# Side-chain substitutions in a minibinder against TsaE

The target was the bacterial tRNA threonylcarbamoyladenosine biosynthesis protein TsaE.

Target sequence: MTKHTLTLHEDELEKIIALLDKNIQDRDVVVLLQGDLASGKTTLVQNYLKYNEIQSEVTSPTFCLQNVYDGDIYHYDVYNKTLEEFISLGLLEEFEKKGIHFVEWGDDTLVELLTSYGFDIIKIKIEKLENKRRYTIYA

Starting binder sequence: QEDEIEEMREEFKQQQKALRRFLRRRLKFSDEELEEFDKKYDEIFKEFENDPGEDSFRKYRRKRFEMLKELVEKRNQ

Predicted starting complex, target first:
């Protein structure tokens, strides 16, 4: 995986979205979002839709497992799921759907599983600093 | 065309090795559970080899998801 890091103010988020789009290149991909609580994982998804002019309202999928947005965009939160529960719920089959799959709280164990099945993966680590956020894209 | 089919066969077998390592290390599958995994995976691979349709790789990836789900559910009983 190649690595690229951006440290951005809240009004500069289009820069991380542009970098993400460059790495997606119109592929079907799984984008894993890693960061502590309130680091900006859901906000990244919101801005992705905004800067790609997709009108769907983004909400946290913590309690419903999956949100589906216009443009073949799927949004998941796996914070409260063991990997065995993830598998038993049939979530791997959902990743076969065409489009972009944003996964909040996906850890490196999930990355290993998805890679074992040949999925295209992008990992984004988000670190909250004082008045900025540091985004690290692994692609 | 033959090169594409051979590439898919190689990828299918490479994914078996990677998934087998994952199951042993991360999910702590026993030797017996891994033997069952290998048997089921080989059965799906044989079906894949005999069904070279346009969506064959995706179809048989889905069957491998179903196989993994069954193995995991068996452990919870």
């Amino acid at each position: 995986m190649t690595k690229h890091t951006l440290t951005l103010h809240e009004d500069e988020l289009e820069k991380i979205i542009a970098l993400l789009d460059k790495n997606i290149q119109d592929r079907d991909v799984v984008v894993l979002l890693q960061g502590d609580l309130a680091s900006g994982k859901t906000t990244l998804v919101q801005n992705y839709l905004k800067y790609n002019e997709i009108q769907s309202e983004v909400t946290s999928p913590t309690f419903c497992l999956q949100n589906v947005y216009d443009g073949d965009i799927y949004h998941y939160d796996v914070y409260n799921k063991t990997l065995e529960e993830f598998i038993s719920l049939g979530l791997l089959e959902e990743f076969e759907k065409k489009g972009i799959h944003f996964v909040e709280w996906g850890d490196d164990t999930l990355v290993e599983l998805l890679t074992s099945y040949g999925f295209d993966i992008i990992k984004i680590k988000i670190e909250k600093l004082e008045n900025k956020r540091r985004y690290t894209i692994y692609a | 065309q033959e090169d594409e089919i051979e590439e898919m066969r190689e990828e299918f077998k490479q994914q078996q090795k990677a998934l087998r390592r994952f199951l042993r290390r991360r999910l702590k599958f026993s030797d017996e559970e891994l033997e069952e995994f290998d048997k089921k995976y080989d059965e799906i691979f044989k079906e894949f080899e005999n069904d070279p349709g346009e969506d064959s790789f995706r179809k048989y990836r889905r069957k491998r998801f179903e196989m993994l789900k069954e193995l995991v559910e068996k452990r919870n009983q």

All structures and binding effects described here were predicted from computer-built interfaces, and none was measured.

## The first helix and its neighbours

The binder with p.Ala18Leu + p.Arg26His was predicted to be a stronger hit than the starting design. Both sites lay in the binder's first helix. Leu18 kept alanine's contact with target Ser116, offering it a larger nonpolar surface. His26 still rested against target Thr109, but formed a hydrogen bond to target Glu112 where arginine had made a salt bridge. Elsewhere, binder Arg58 lost its salt bridge to target Glu96. Closer packing may have outweighed the lost charge pairs, although neither substitution was tested alone. Both were carried forward.

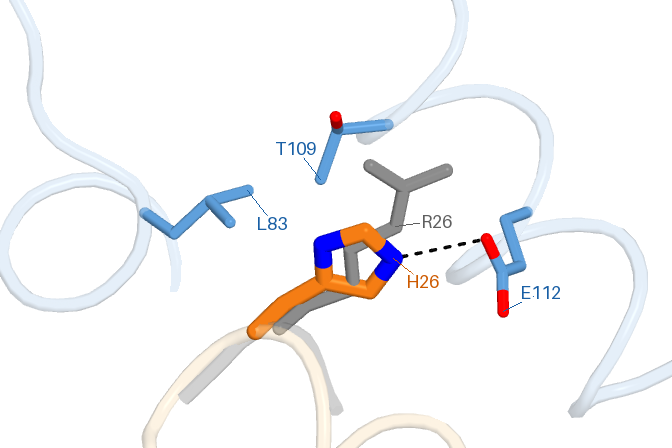
The p.Arg26His substitution beside target Leu83, Thr109 and Glu112, with the old side chain in gray, the new one in orange and target residues in blue. In every panel, a dashed line is a polar contact in that particular model; the text counts only contacts that most of the models share.

With p.Leu19Phe + p.Val72Arg, predicted affinity fell far below that of the best design so far. Binder Leu19 had touched target Ser116 and Tyr117, while Val72, in the third helix, had lain against target Glu84 and Ile87. The variant could not be placed reliably, so its contacts were unknown. Either larger side chain might have crowded its site, even though arginine could in principle pair with Glu84.

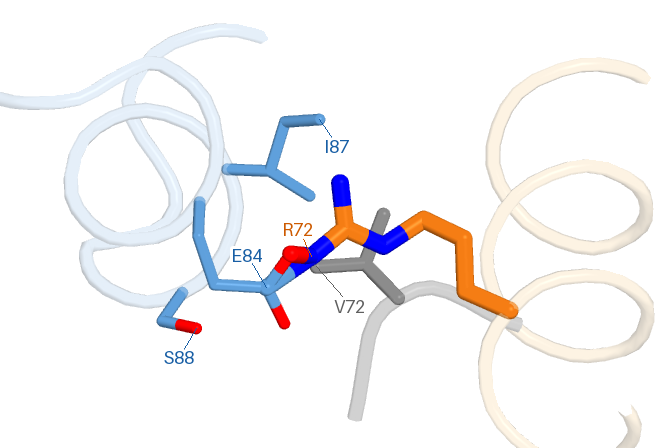
The p.Val72Arg substitution with target Glu84, Ile87 and Ser88.

When p.Leu18Ser + p.Phe22Leu was engineered into the binder, the target was predicted to find it a looser partner. Ser18 still met target Ser116. Binder Phe22 had spanned target Leu83, Thr109, Glu112 and Leu113, whereas Leu22 reached only the last two. Losing the ring's broad coverage was a plausible cause, though the smaller, polar serine may also have contributed.

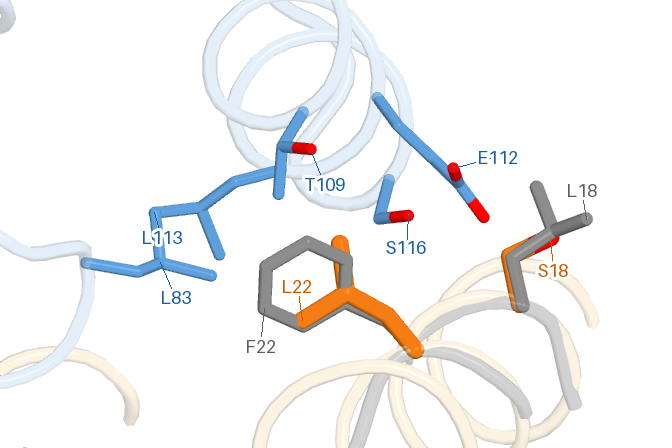
The p.Phe22Leu and p.Leu18Ser substitutions with target Leu83, Thr109, Glu112, Leu113 and Ser116.

## The hydrophobic contacts and their borders

The binder with p.Phe65Arg + p.Leu68Phe was a far weaker predicted hit than the best design so far. In the third helix, Phe65 had covered target Leu92, Glu93, Glu96, Tyr117 and Phe119, and Leu68 had bridged target Ile87 and Tyr117. No dependable binding arrangement emerged. Arginine may have brought charge into a largely nonpolar site despite the nearby glutamates, or the new ring at 68 may have been too bulky.

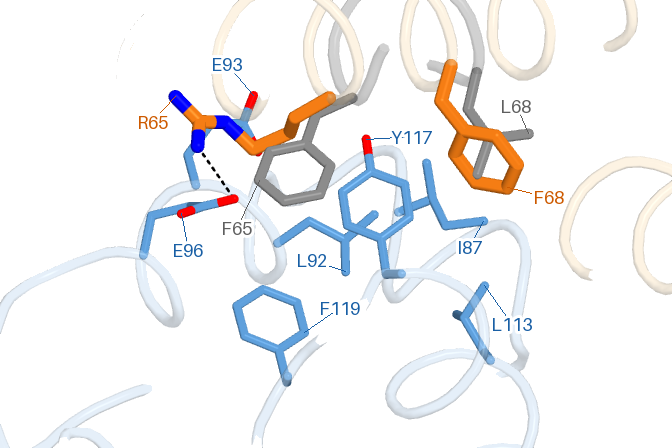
The p.Phe65Arg and p.Leu68Phe substitutions with target Ile87, Leu92, Glu93, Glu96, Leu113, Tyr117 and Phe119.

With p.Leu27Tyr + p.Phe65Tyr, computed affinity dropped sharply. Binder Leu27, in the first helix, had contacted target Leu83 and Glu84, and the variant's position on the target was uncertain. Tyrosine added bulk at 27 and a hydroxyl at 65, near target Leu92 and Phe119. Either could have been costly, since a buried hydroxyl generally needs a hydrogen-bonding partner.

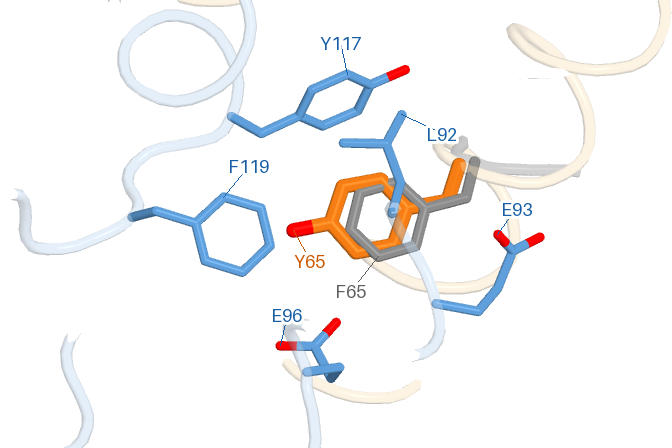
The p.Phe65Tyr substitution, laid onto the earlier design's pose, with target Leu92, Glu93, Glu96, Tyr117 and Phe119.

Introducing p.Phe22Lys + p.Arg58Lys gave the target a much looser predicted partner, with no trustworthy model of the complex. Binder Arg58, in the third helix, had only grazed target Glu96, and lysine preserved its charge. Suspicion therefore fell mainly on position 22, where a charged, flexible chain replaced the ring that had covered target Leu83 and Leu113.

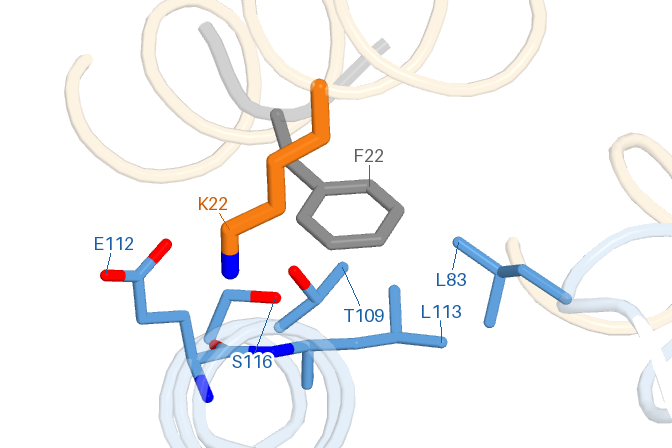
The p.Phe22Lys substitution with target Leu83, Thr109, Glu112, Leu113 and Ser116.

The binder with p.Leu18Arg + p.Arg58Tyr was predicted to be comparable to the best design so far. Arg18 made only glancing contact with target Ser116, less than leucine had, and Tyr58 stayed as marginal to target Glu96 as arginine had been. Binder Gln15 exchanged its packing against Ser116 for a hydrogen bond to that residue's backbone, and binder Arg61 gained packing against Glu96. Both substituted sites appeared tolerant, perhaps helped by these adjustments, but the pair was not retained.

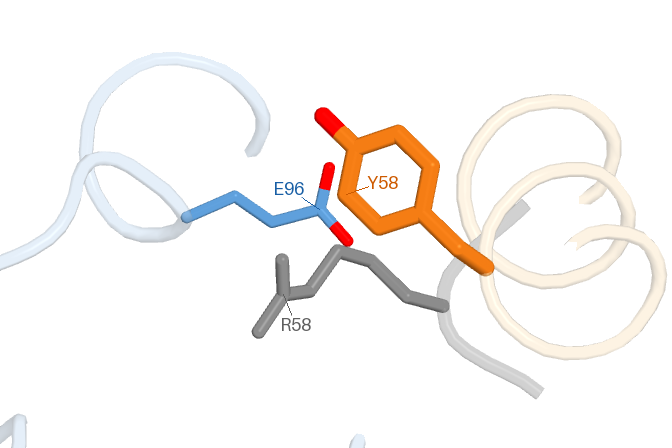
The p.Arg58Tyr substitution with target Glu96.

With p.Leu68Asp + p.Lys69Val, predicted affinity fell steeply, and the binding geometry was unresolved. Aspartate replaced the binder leucine that had lain against target Ile87 and Tyr117, probably a poor setting for a carboxylate. Valine shortened a side chain that had reached target Ser88, and its lower helix propensity may have added to the loss.

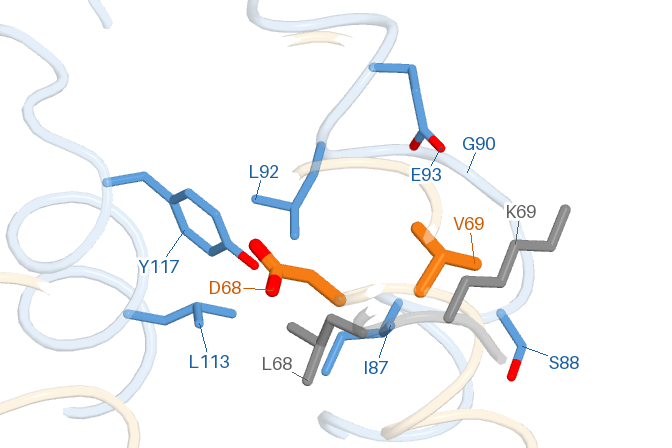
The p.Leu68Asp and p.Lys69Val substitutions, laid onto the earlier design's pose, with target Ile87, Ser88, Gly90, Leu92, Glu93, Leu113 and Tyr117.

## Contacts around Glu112, Glu84 and Tyr117

With p.His26Arg + p.Arg64Met built in, the target was expected to find the binder a far looser partner. No credible complex was obtained. The first substitution removed histidine's hydrogen bond to target Glu112, but restored a residue that had been compatible with the starting interface. This cast some suspicion on the loss of Arg64 from the third helix. However, its hydrogen bond to target Tyr117 involved backbone, which methionine also possesses, so the contacts did not readily explain the result.

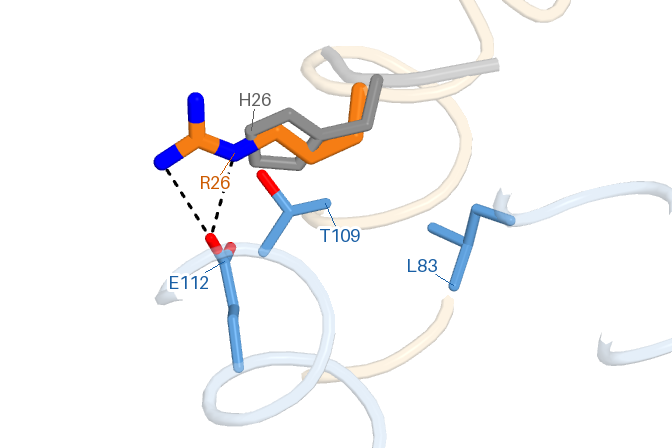
The p.His26Arg substitution with target Leu83, Thr109 and Glu112.

The binder with p.Val72Lys + p.Glu73Arg was a much weaker hit in the predictions and could not be positioned with confidence. Binder Glu73 had scarcely reached target Ser88, whereas Val72 had been seated against target Glu84 and Ile87. Together with the earlier arginine variant, this suggested that position 72 suited a compact nonpolar residue better than a long cation, although both tests included another substitution.

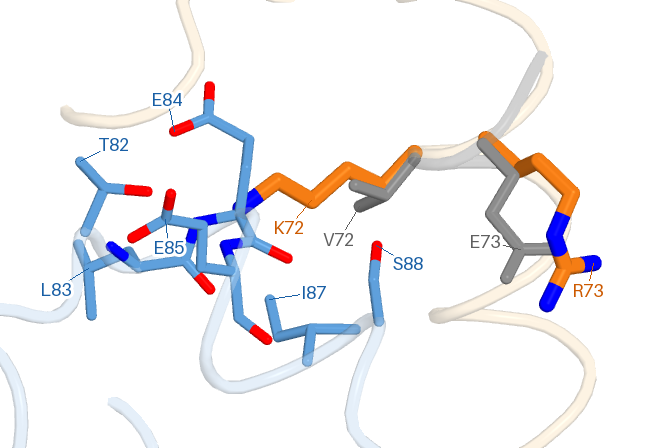
The p.Val72Lys and p.Glu73Arg substitutions, laid onto the earlier design's pose, with target Thr82, Leu83, Glu84, Glu85, Ile87 and Ser88.

With p.Arg25Ile + p.Leu27Ile, modelled affinity declined. Ile27 preserved leucine's contacts with target Leu83 and Glu84. Binder Arg25, in the first helix, had formed a salt bridge with target Glu112, but Ile25 made no persistent contact with the target. The missing charge pair was the likeliest explanation.

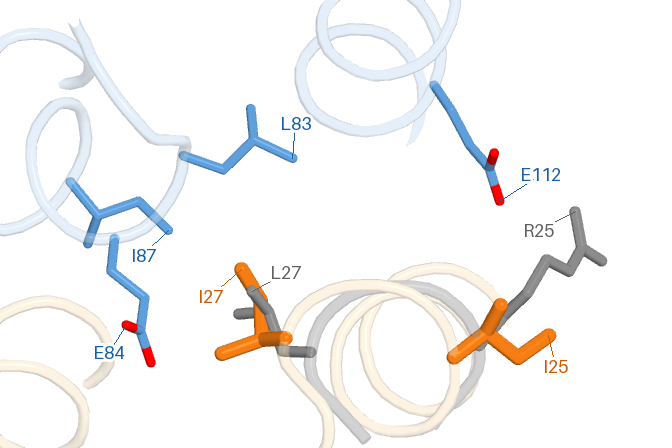
The p.Leu27Ile and p.Arg25Ile substitutions with target Leu83, Glu84, Ile87 and Glu112.

Engineering in p.Gln15Leu + p.Arg64Pro produced a far looser predicted partner, whose placement remained doubtful. Binder Gln15 had lain against target Ser116 and Tyr117, and leucine removed its polar amide. Proline, which lacks a backbone amide hydrogen, may have distorted the third helix where Arg64 had hydrogen-bonded to Tyr117. Because the methionine variant had also fared badly, loss of the arginine itself could have mattered too.

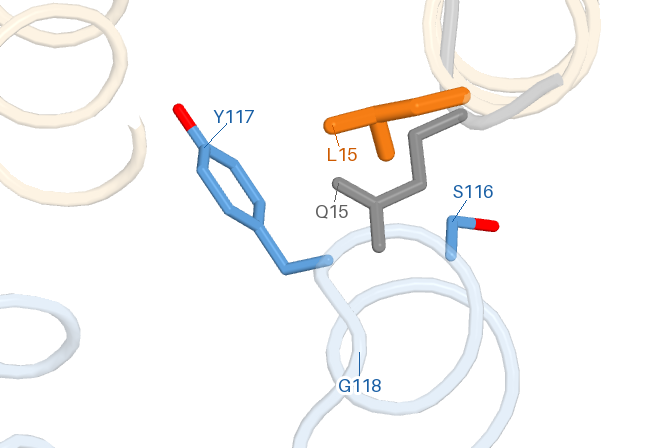
The p.Gln15Leu substitution with target Ser116, Tyr117 and Gly118.

## The surface around Glu93 and Glu96

The binder with p.Leu19Ile + p.Phe65Leu was predicted to be a far stronger hit than the best design so far. Ile19 retained the contacts with target Ser116 and Tyr117. Leu65 kept those with target Leu92, Glu93, Tyr117 and Phe119 but no longer touched Glu96. Binder Arg58 regained its salt bridge to Glu96, while binder Arg61 added packing against Glu96 and a hydrogen bond to the backbone of target Gly118, in a loop. Binder Leu27 lost contact with target Leu83. The smaller residue at 65 may have let the arginines settle closer while keeping the site nonpolar, but the contribution of Ile19 could not be separated. Both substitutions were carried forward.

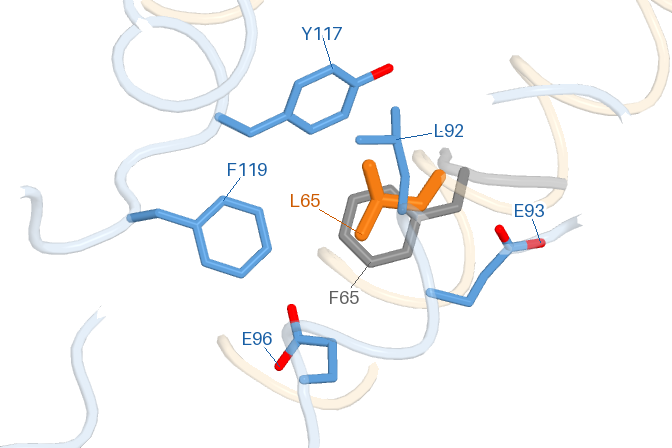
The p.Phe65Leu substitution with target Leu92, Glu93, Glu96, Tyr117 and Phe119.

With p.Arg58Pro + p.Glu66Thr, predicted affinity stayed about where it was. Binder Arg58 had formed salt bridges with target Asp28 and Glu96 and a hydrogen bond to the Glu96 backbone, whereas proline only brushed Glu96. Binder Arg61 also lost its hydrogen bond to the backbone of target Tyr117. In the third helix, Thr66 hydrogen-bonded to target Glu93, against which glutamate had simply rested. Relief of this like-charge pairing may have offset the losses. The variant was not adopted.

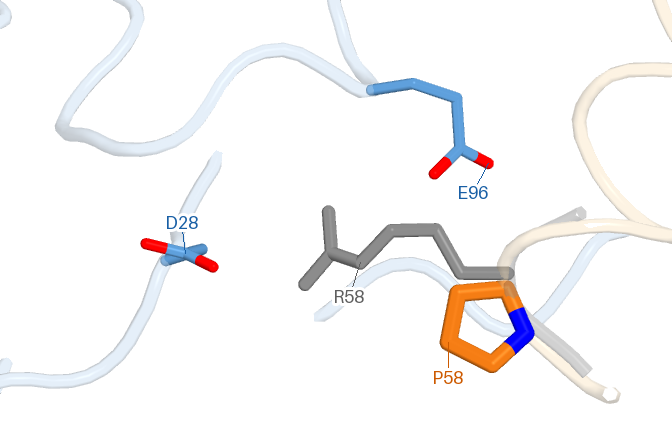
The p.Arg58Pro substitution with target Asp28 and Glu96.

When p.Glu66Thr + p.Lys69Arg was introduced, the target was predicted to find the binder a tighter partner. Thr66 both touched and hydrogen-bonded to target Glu93. Arg69 kept lysine's contacts with target Ile87 and Ser88, gave up Gly90, and gained packing and a salt bridge with Glu93. That carboxylate thus faced a hydroxyl and a positive charge in place of another acid, which probably explained the gain. Both substitutions were kept.

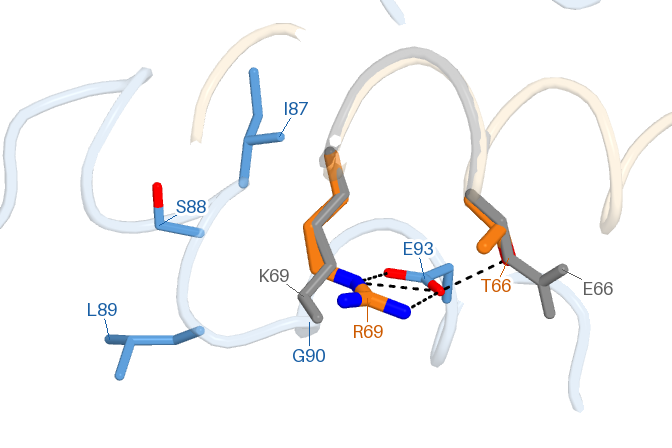
The p.Lys69Arg and p.Glu66Thr substitutions with target Ile87, Ser88, Leu89, Gly90 and Glu93.

The binder with p.Arg58Pro + p.Glu73Ile was a weaker predicted hit than the best design so far. Proline removed the salt bridge to target Asp28 and the hydrogen bond to the backbone of target Glu96. Ile73 made fuller contact with target Ser88 than glutamate had, and binder Leu65 reached Glu96. These additions apparently did not repay the lost polar bonds, consistent with Thr66 having masked a cost of proline earlier, although Ile73 might itself have been unfavorable.

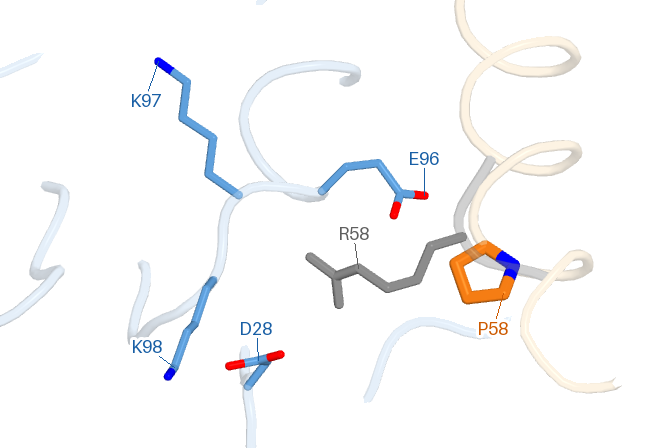
The p.Arg58Pro substitution with target Asp28, Glu96, Lys97 and Lys98.

## What the target wants from a binder

The best design overall carried p.Ala18Leu + p.Leu19Ile + p.Arg26His + p.Phe65Leu + p.Glu66Thr + p.Lys69Arg. It was predicted to bind far better than the starting design, through a confidently modelled interface.

Final binder sequence: QEDEIEEMREEFKQQQKLIRRFLRRHLKFSDEELEEFDKKYDEIFKEFENDPGEDSFRKYRRKRLTMLRELVEKRNQ

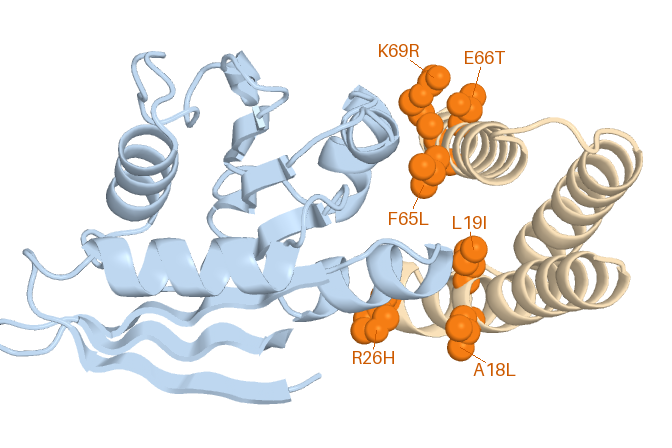
The whole final complex, with the target in pale blue, the binder in pale orange and side chains that differ from the start as orange spheres.

The predictions favored a nonpolar centre built from two binder helices. In the first, Phe22 provided a broad ring over target Leu83 and Leu113, and Ile19 met target Tyr117. In the third, Leu65, Leu68 and Val72 supplied moderately sized aliphatic side chains along target Leu92, Phe119, Tyr117 and Ile87. Binder position 18 appeared more permissive.

Around that centre, the predictions favored cations and hydrogen-bond donors facing the target's acids. Binder Arg25 and His26 engaged Glu112, Thr66 and Arg69 engaged Glu93, Arg61 and Arg58 engaged Glu96, and Arg58 also reached Asp28. Binder Arg75 paired with Glu84, though it was never varied.

Because substitutions always came in pairs, individual preferences remained inferences. On that footing, the predictions argued against charge at binder positions 22, 65, 68 and 72, larger aromatic residues at 19, 27 and 68, tyrosine at 65, an acid facing target Glu93, and removal of Arg25 or Arg64.